User: How does a small protein grip a β-sheet that combines greasy side chains, an exposed backbone edge and charged arginines? The target is a Cupin 2 conserved barrel domain protein from Actinomycetota, possibly just one domain of it.

Target sequence: MANGDVVTDPAGSDVVLGDVGTQIVFENEHVRVWEVLLDPGGVQTWHLHHHPYLVIAIEEANNVMEFLDGSEPRVMHETVGRVVYREAGKPHKLTNEGETRYRSRLIELKVLG

Starting minibinder: NEEIEEKVIEIPGWKERLKAAIEISKNKPKGLSYEDVVVFQMAISGLDEIFGKSEKIKKVKKTLAELVEKLEKQ

Computed backbone of the complex, before any changes:
Amino acid sequence: MANGDVVTDPAGSDVVLGDVGTQIVFENEHVRVWEVLLDPGGVQTWHLHHHPYLVIAIEEANNVMEFLDGSEPRVMHETVGRVVYREAGKPHKLTNEGETRYRSRLIELKVLG
Amino acid sequence: NEEIEEKVIEIPGWKERLKAAIEISKNKPKGLSYEDVVVFQMAISGLDEIFGKSEKIKKVKKTLAELVEKLEKQ
Repeated sequence: MANGDVVTDPAGSDVVLGDVGTQIVFENEHVRVWEVLLDPGGVQTWHLHHHPYLVIAIEEANNVMEFLDGSEPRVMHETVGRVVYREAGKPHKLTNEGETRYRSRLIELKVLG
Repeated sequence: NEEIEEKVIEIPGWKERLKAAIEISKNKPKGLSYEDVVVFQMAISGLDEIFGKSEKIKKVKKTLAELVEKLEKQ
């Protein structure tokens, strides 16, 4: 699966895989750093992480992560002061279901996996 | 294997430092800014906790440290 590929979501709808973040703010051969910015109700559409990555929240929000395979959604209380490490994994979608803007740095570790 | 595997590192003092850095960066243009000094320091610390002195992550940590140095000089 690659960015721009068409996949089928759990409801049977075709969806296009998008970027893992809002905008790249730095990249070299070892890392790619994204801004992730979601206003209330905003959606980071279906995407697949090809690398392990870090997430560091800058502005706190309440998000929900949904999985393309239909697994149970995960409630995400995004708080400042944490470093979250995630392995490259299955496609998911992130929605800001709270009342505050979400902002984070997502750091892809290109040398890993 | 259908679950996202993750590790969460909480480091005392980083919350306060990041919030202070965010306040300094308020109303700055998008892109890297002074808040990223603290963000990248947190990232380096987290990688140390997860990977230790592994050679696999050395170049990532060096890149992040160089970004910190550049941002502190602005």

Reply: The starting binder pairs a strand with the target's edge at Val83 and Tyr85, while its helices cover the neighboring hydrophobic face. Every structure here, and every gain, loss or tie, is a computational estimate rather than a measurement.

User: What does K7V do? The binder's Lys7 makes backbone hydrogen bonding and packing contact with target Tyr85.

Reply: Predicted binding is about the same. Valine preserves both interactions, so the charge seems dispensable. The starting design remains the incumbent, the best so far.

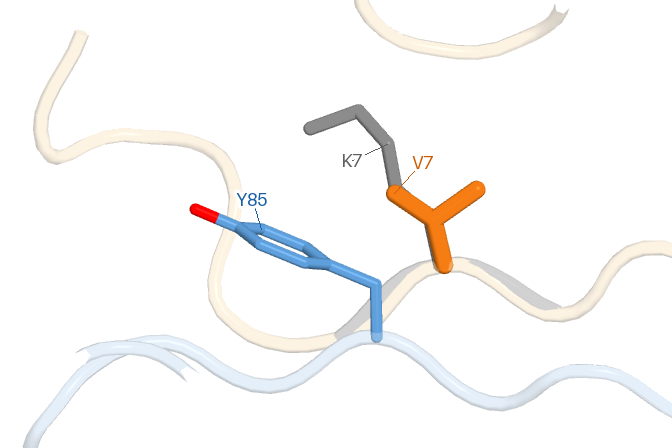
K7V beside target Tyr85, with the old side chain gray, the new one orange and target residues blue. The close-ups each come from a single predicted structure, whose polar contacts are dashed; the description keeps to bonds found in a majority of the models.

User: And I11L? Ile11, in the loop after the strand, only grazes target Gly81.

Reply: This change is computed to be favorable and joins the incumbent. Leu11 forms a backbone hydrogen bond with Gly81. Moving the branch away from the backbone may let the strand pairing extend.

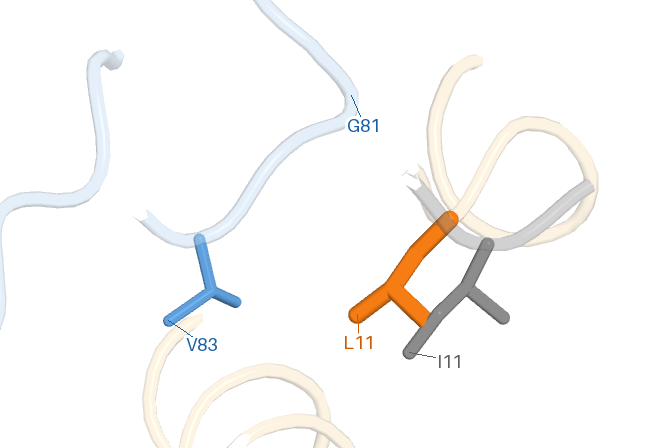
I11L with target Gly81 and Val83.

User: What about I9V, where Ile9 pairs with the backbone of target Val83?

Reply: The predicted effect is neutral, so Ile9 stays. Valine maintains the pairing, and both β-branched residues suit a strand.

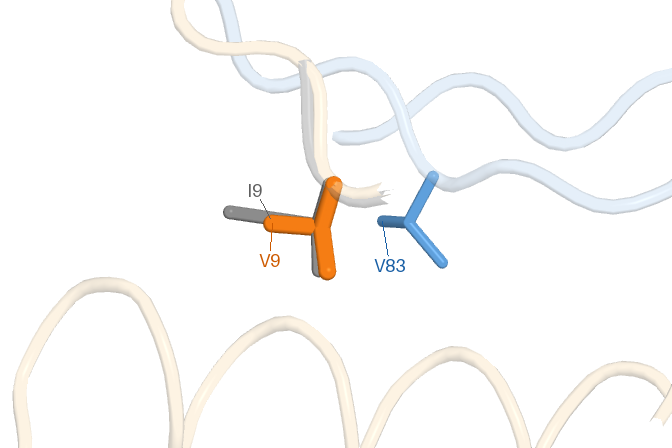
I9V with target Val83.

User: Suppose I9P, L18F and A43H come together. Ile9 pairs with target Val83, helical Leu18 rests on Val80, and Ala43 brushes Leu54, Ile56, Val83 and Ile107.

Reply: Predicted binding is much weaker, and the pose shifts. Pro9 has no stable contact, Phe18 still meets Val80, and His43 presses against Leu54, Ile56 and Ile107. Proline lacks the amide hydrogen for pairing, and histidine may crowd a greasy patch, but their effects cannot be separated.

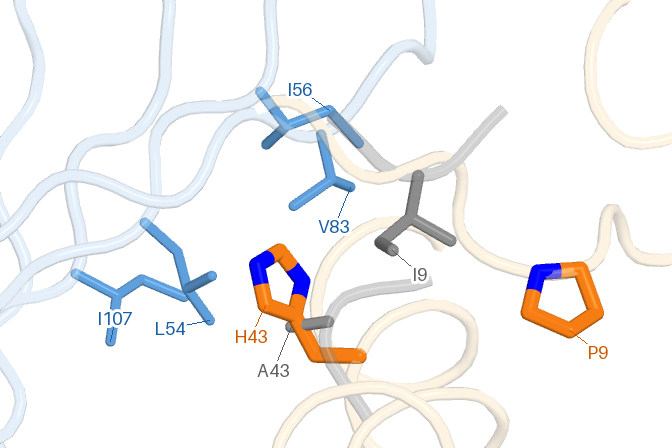
A43H and I9P with target Leu54, Ile56, Val83 and Ile107.

User: How does K7V fare with Leu11 present? Lys7 still pairs with and lies against target Tyr85.

Reply: Again the modelled interaction holds level, and the incumbent stands. Valine keeps both contacts, suggesting that the backbone matters most here.

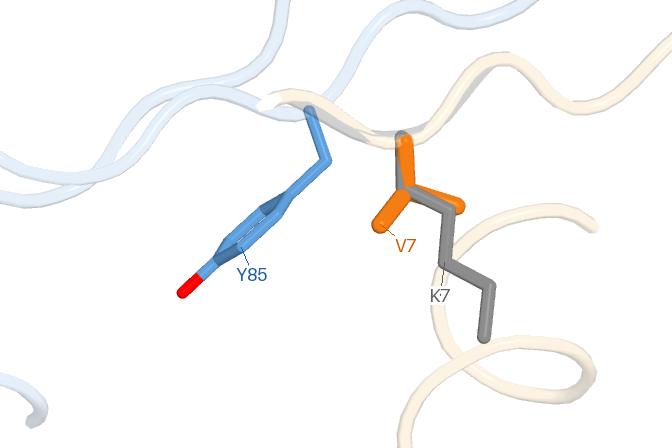
K7V with target Tyr85.

User: Consider G31K, S33Y and F40M. In the binder's loop, Gly31 hydrogen-bonds through its backbone to target Arg105, and Ser33 has no lasting contact. Helical Phe40 covers target Val33 and Ile107.

Reply: The predicted effect is strongly negative. Lys31 keeps the bond and reaches Gln23 and Val25, Tyr33 skims Arg103 and Arg105, and Met40 holds only Ile107. Lost aromatic packing or a loop that needs glycine's flexibility could be responsible.

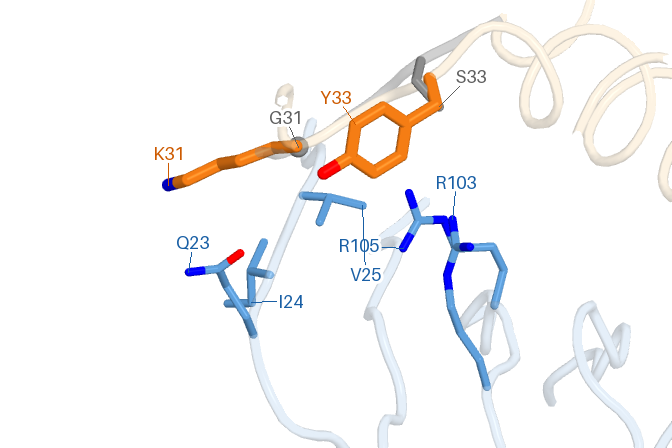
G31K and S33Y with target Gln23, Ile24, Val25, Arg103 and Arg105.

User: What of D36E, M42Q and L47W, all in the second helix? Asp36 salt-bridges target Arg105, Met42 lies against Ile56, Gly81 and Arg82, and Leu47 meets Leu54.

Reply: The combination is computed to be highly unfavorable. Glu36 retains the bridge, but Gln42 loses its hold and Trp47 trades Leu54 for Tyr85. Leu11's bond to target Gly81 also disappears. Disrupted hydrophobic packing is a plausible cause.

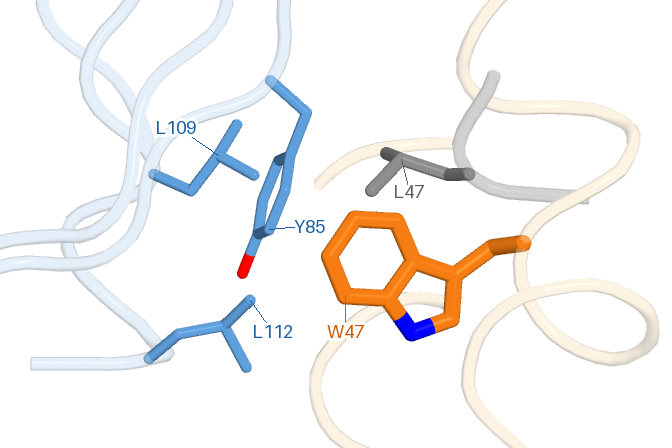
L47W with target Tyr85, Leu109 and Leu112, the old binder laid onto the new pose.

User: Take E5V, K15N and F51L. Glu5 pairs with the backbone of target Glu87, Lys15 touches Val80, and Phe51 sits against Tyr85 and Leu112.

Reply: The modelled interaction gets weaker. Val5 and Asn15 keep their partners, while Leu51 only just reaches Leu112. The missing ring is a likely contributor, though it is not tested alone.

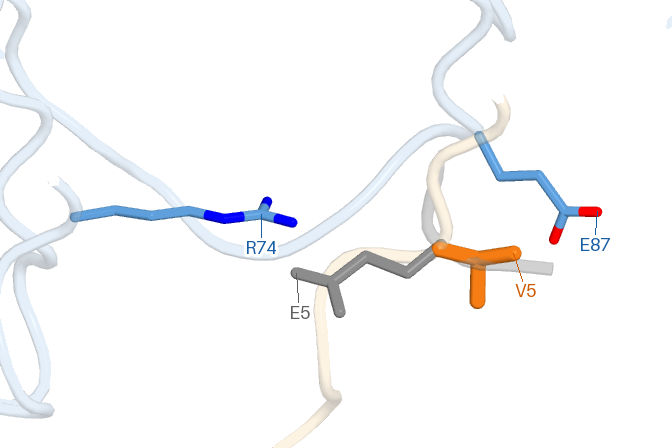
E5V with target Arg74 and Glu87.

User: How about V8H, D36E and L47K? Val8 rests on target Arg82 and Val84, Asp36 bridges to Arg105, and Leu47 contacts Leu54.

Reply: Predicted binding is weaker. His8 and Glu36 retain their partners, but Lys47 finds none, and backbone bonds to target Gly81 and Glu87 vanish. A charge probably suits the Leu54 patch poorly, though any of these changes could contribute.

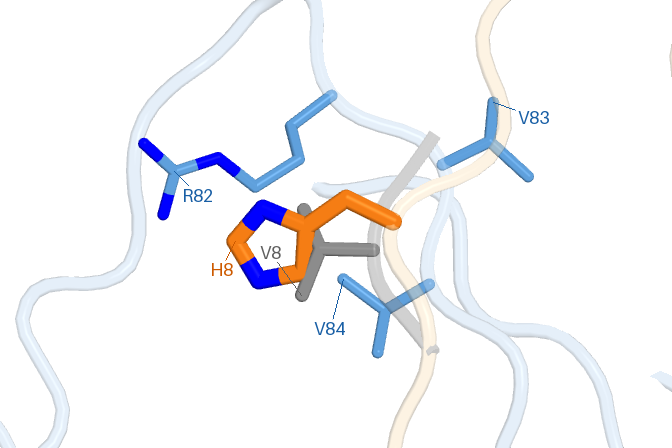
V8H with target Arg82, Val83 and Val84.

User: And E5Y, I9E and E10D? Glu5 and Ile9 pair with target Glu87 and Val83, and Glu10 salt-bridges Arg82.

Reply: Here the predicted effect is negative. All those interactions survive, although binder Lys7 stops packing against target Tyr85. The contacts offer no clear explanation.

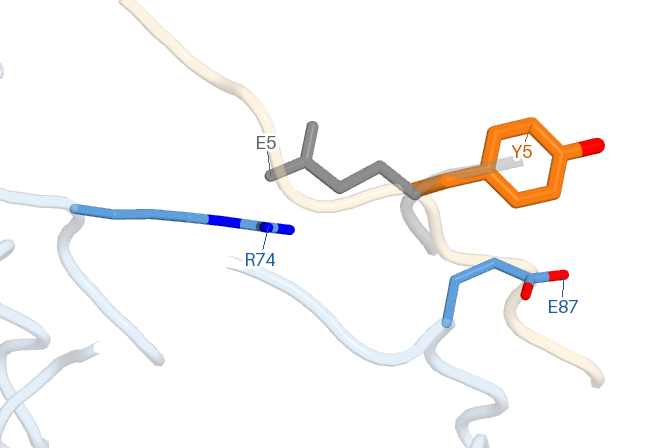
E5Y with target Arg74 and Glu87.

User: What happens with E6D, V39I and K59E? Glu6 bridges target Arg74 and Arg86, Val39 meets Ile56, Ile58 and Arg105, and Lys59, in the third helix, touches His30.

Reply: Predicted binding hardly moves, leaving the incumbent in place. The shorter Asp6 bridges only Arg86, while Ile39 and Glu59 keep their neighbors. The bridge from position 6 to Arg74 may be expendable.

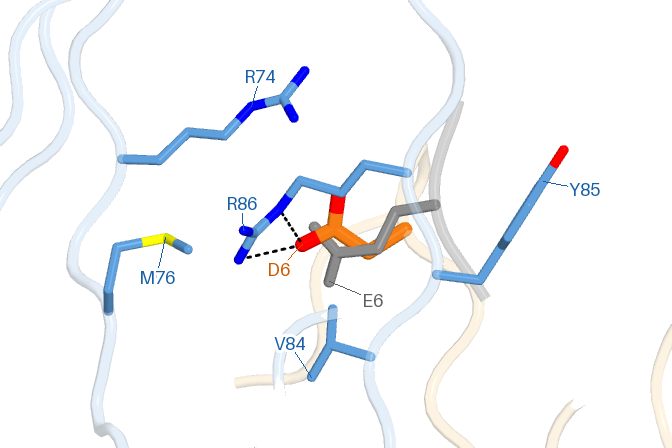
E6D with target Arg74, Met76, Val84, Tyr85 and Arg86.

User: Does V8L matter? Val8 lies against target Arg82 and Val84.

Reply: It is computed to be neutral and is not kept. Leu8 touches only Val84, which may be enough.

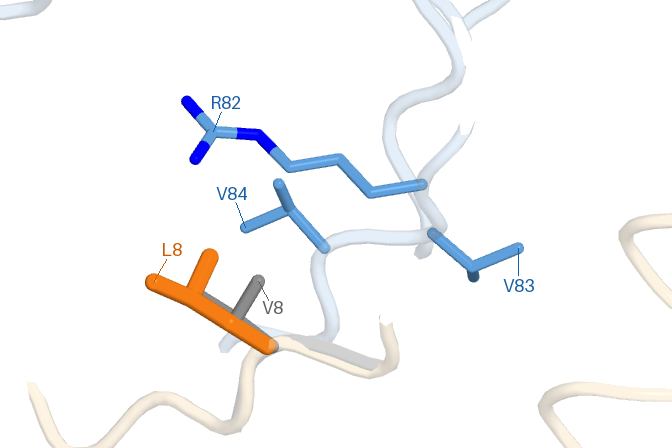
V8L with target Arg82, Val83 and Val84.

User: Consider L32I, G46Y and K56N. Leu32 contacts target Val25, Gly46 grazes Val83, and Lys56 leans on Leu112.

Reply: This variant is computed to be unfavorable. Ile32 adds Phe26, Tyr46 reaches Leu54, Val83 and Tyr85, and Asn56 merely brushes Val111. Binder Ile50 loses Tyr85, so the new ring may displace existing packing.

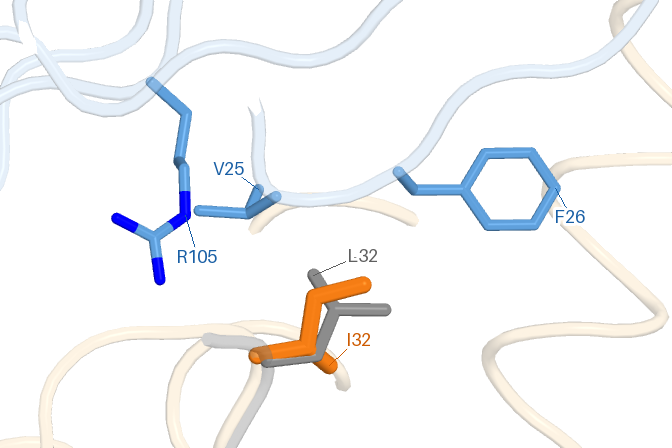
L32I with target Val25, Phe26 and Arg105.

User: What about E3N, E35L and I50V? Glu3, near the N-terminus, has no regular partner. In the second helix, Glu35 touches target Ile58 and bridges Arg103, and Ile50 meets Tyr85.

Reply: Predicted binding is stronger, and the incumbent takes all three changes. Asn3 contacts Phe67 and hydrogen-bonds to Ser71, Leu35 keeps Ile58 without the bridge, and Val50 keeps Tyr85. Binder Ala43 gains a hydrogen bond from its backbone to Tyr85. Removing an acid near target Asp69 or offering Ile58 a greasier neighbor may help, but no change earns the credit alone.

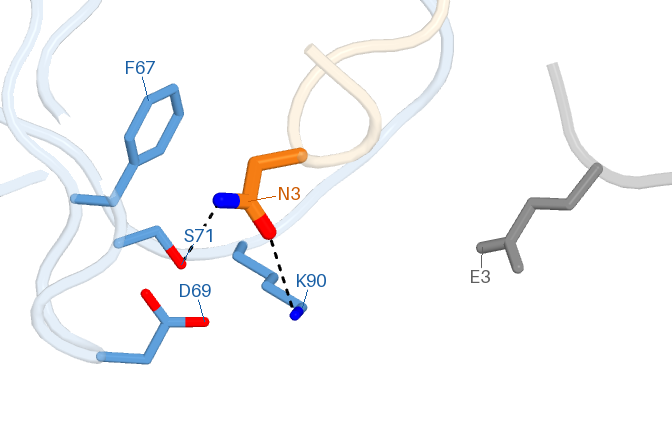
E3N with target Phe67, Asp69, Ser71 and Lys90, the old binder laid onto the new pose.

User: And E10W, L11F and V39Q? Glu10 bridges target Arg82, Leu11 pairs with Gly81, and Val39 meets Ile56 and Arg105.

Reply: The modelled interaction gets weaker. Trp10 lies on Gly81 and Arg82 without a bridge, Phe11 keeps its bond and adds Val83, and Gln39 retains only Ile56. Binder Leu35 and Met42 lose target Ile58 and Ile56, respectively. The lost charge pair or a polar group amid hydrophobic packing could explain it.

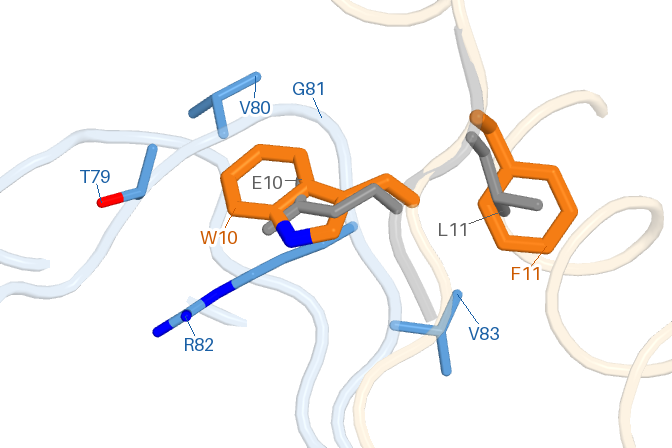
E10W and L11F with target Thr79, Val80, Gly81, Arg82 and Val83.

User: What do E5Y, I9R and D36E do? Glu5 pairs with target Glu87, Ile9 pairs with Val83 and touches Tyr85, and Asp36 bridges Arg105.

Reply: The predicted effect is sharply negative. Those contacts persist, but binder Asn1 and Asn3 lose their hydrogen bonds to target Glu72 and Ser71. A loosened N-terminus may contribute, though the responsible change is unclear.

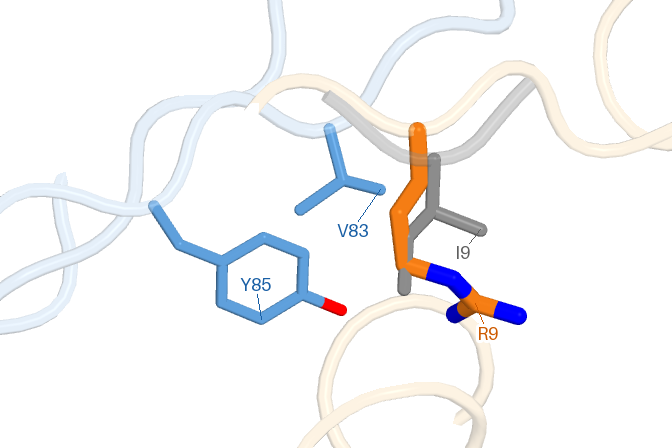
I9R with target Val83 and Tyr85.

User: How does E6L fare? Glu6 bridges target Arg74 and Arg86 and rests on Val84.

Reply: Predicted binding is essentially unchanged, so Glu6 stays. Leu6 pairs with Tyr85 and contacts Arg86 and Glu87, while binder Glu5 takes over the bridges. That handover probably masks the loss of the acid.

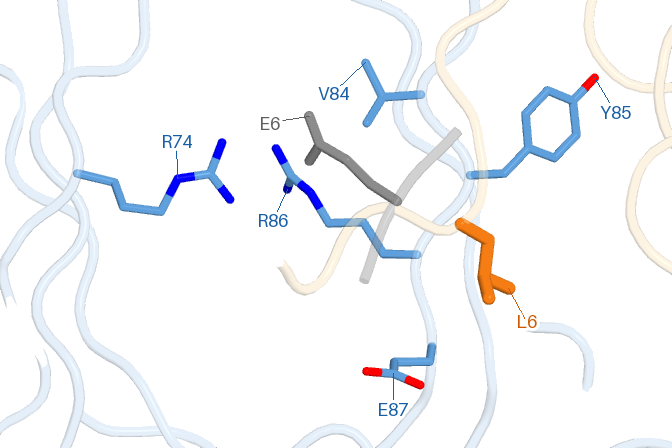
E6L with target Arg74, Val84, Tyr85, Arg86 and Glu87.

User: Which design comes out best, and what does this target want?

Reply: The best carries I11L, E3N, E35L and I50V. Its predicted binding is stronger than the start's, with a confidently modelled interface.

Final sequence: NENIEEKVIELPGWKERLKAAIEISKNKPKGLSYLDVVVFQMAISGLDEVFGKSEKIKKVKKTLAELVEKLEKQ

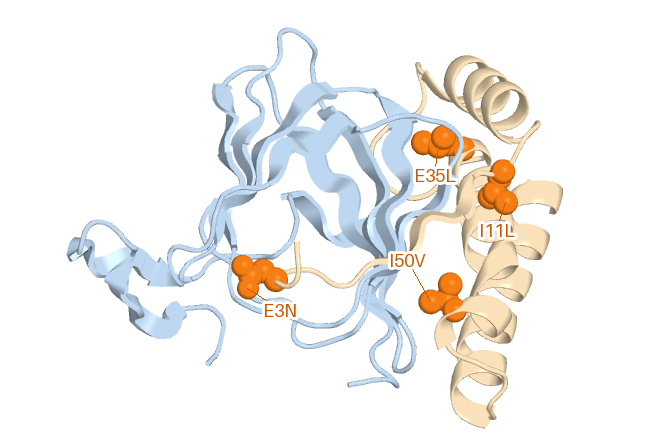
The final complex, with the target pale blue, the binder pale orange and side chains that differ from the start as orange spheres.

The predictions favor backbone pairing along the target's edge from Gly81 to Glu87. Leucine at binder position 11 is the only isolated gain. Position 7 tolerates valine, while 8 and 9 accept similar aliphatic residues. Acids at binder positions 6, 10 and 36 face target Arg74 and Arg86, Arg82, and Arg105, respectively, though a neighbor can stand in for Glu6.

On the sheet's face, the favored design keeps hydrophobic Val39, Met42 and Leu47 against target Ile56 and Leu54, aromatic Phe40 and Phe51 alongside, and small residues at 43 and 46. Asn3, Leu35 and Val50 are favored as a set.

The predictions argue against proline or charge at binder position 9, polar replacements at 39, 42 and 47, and bulk at 31, 43 and 46. Every variant that replaces Glu5 or lengthens Asp36 also fares worse. These cautions all come from combined changes, so each is an inference.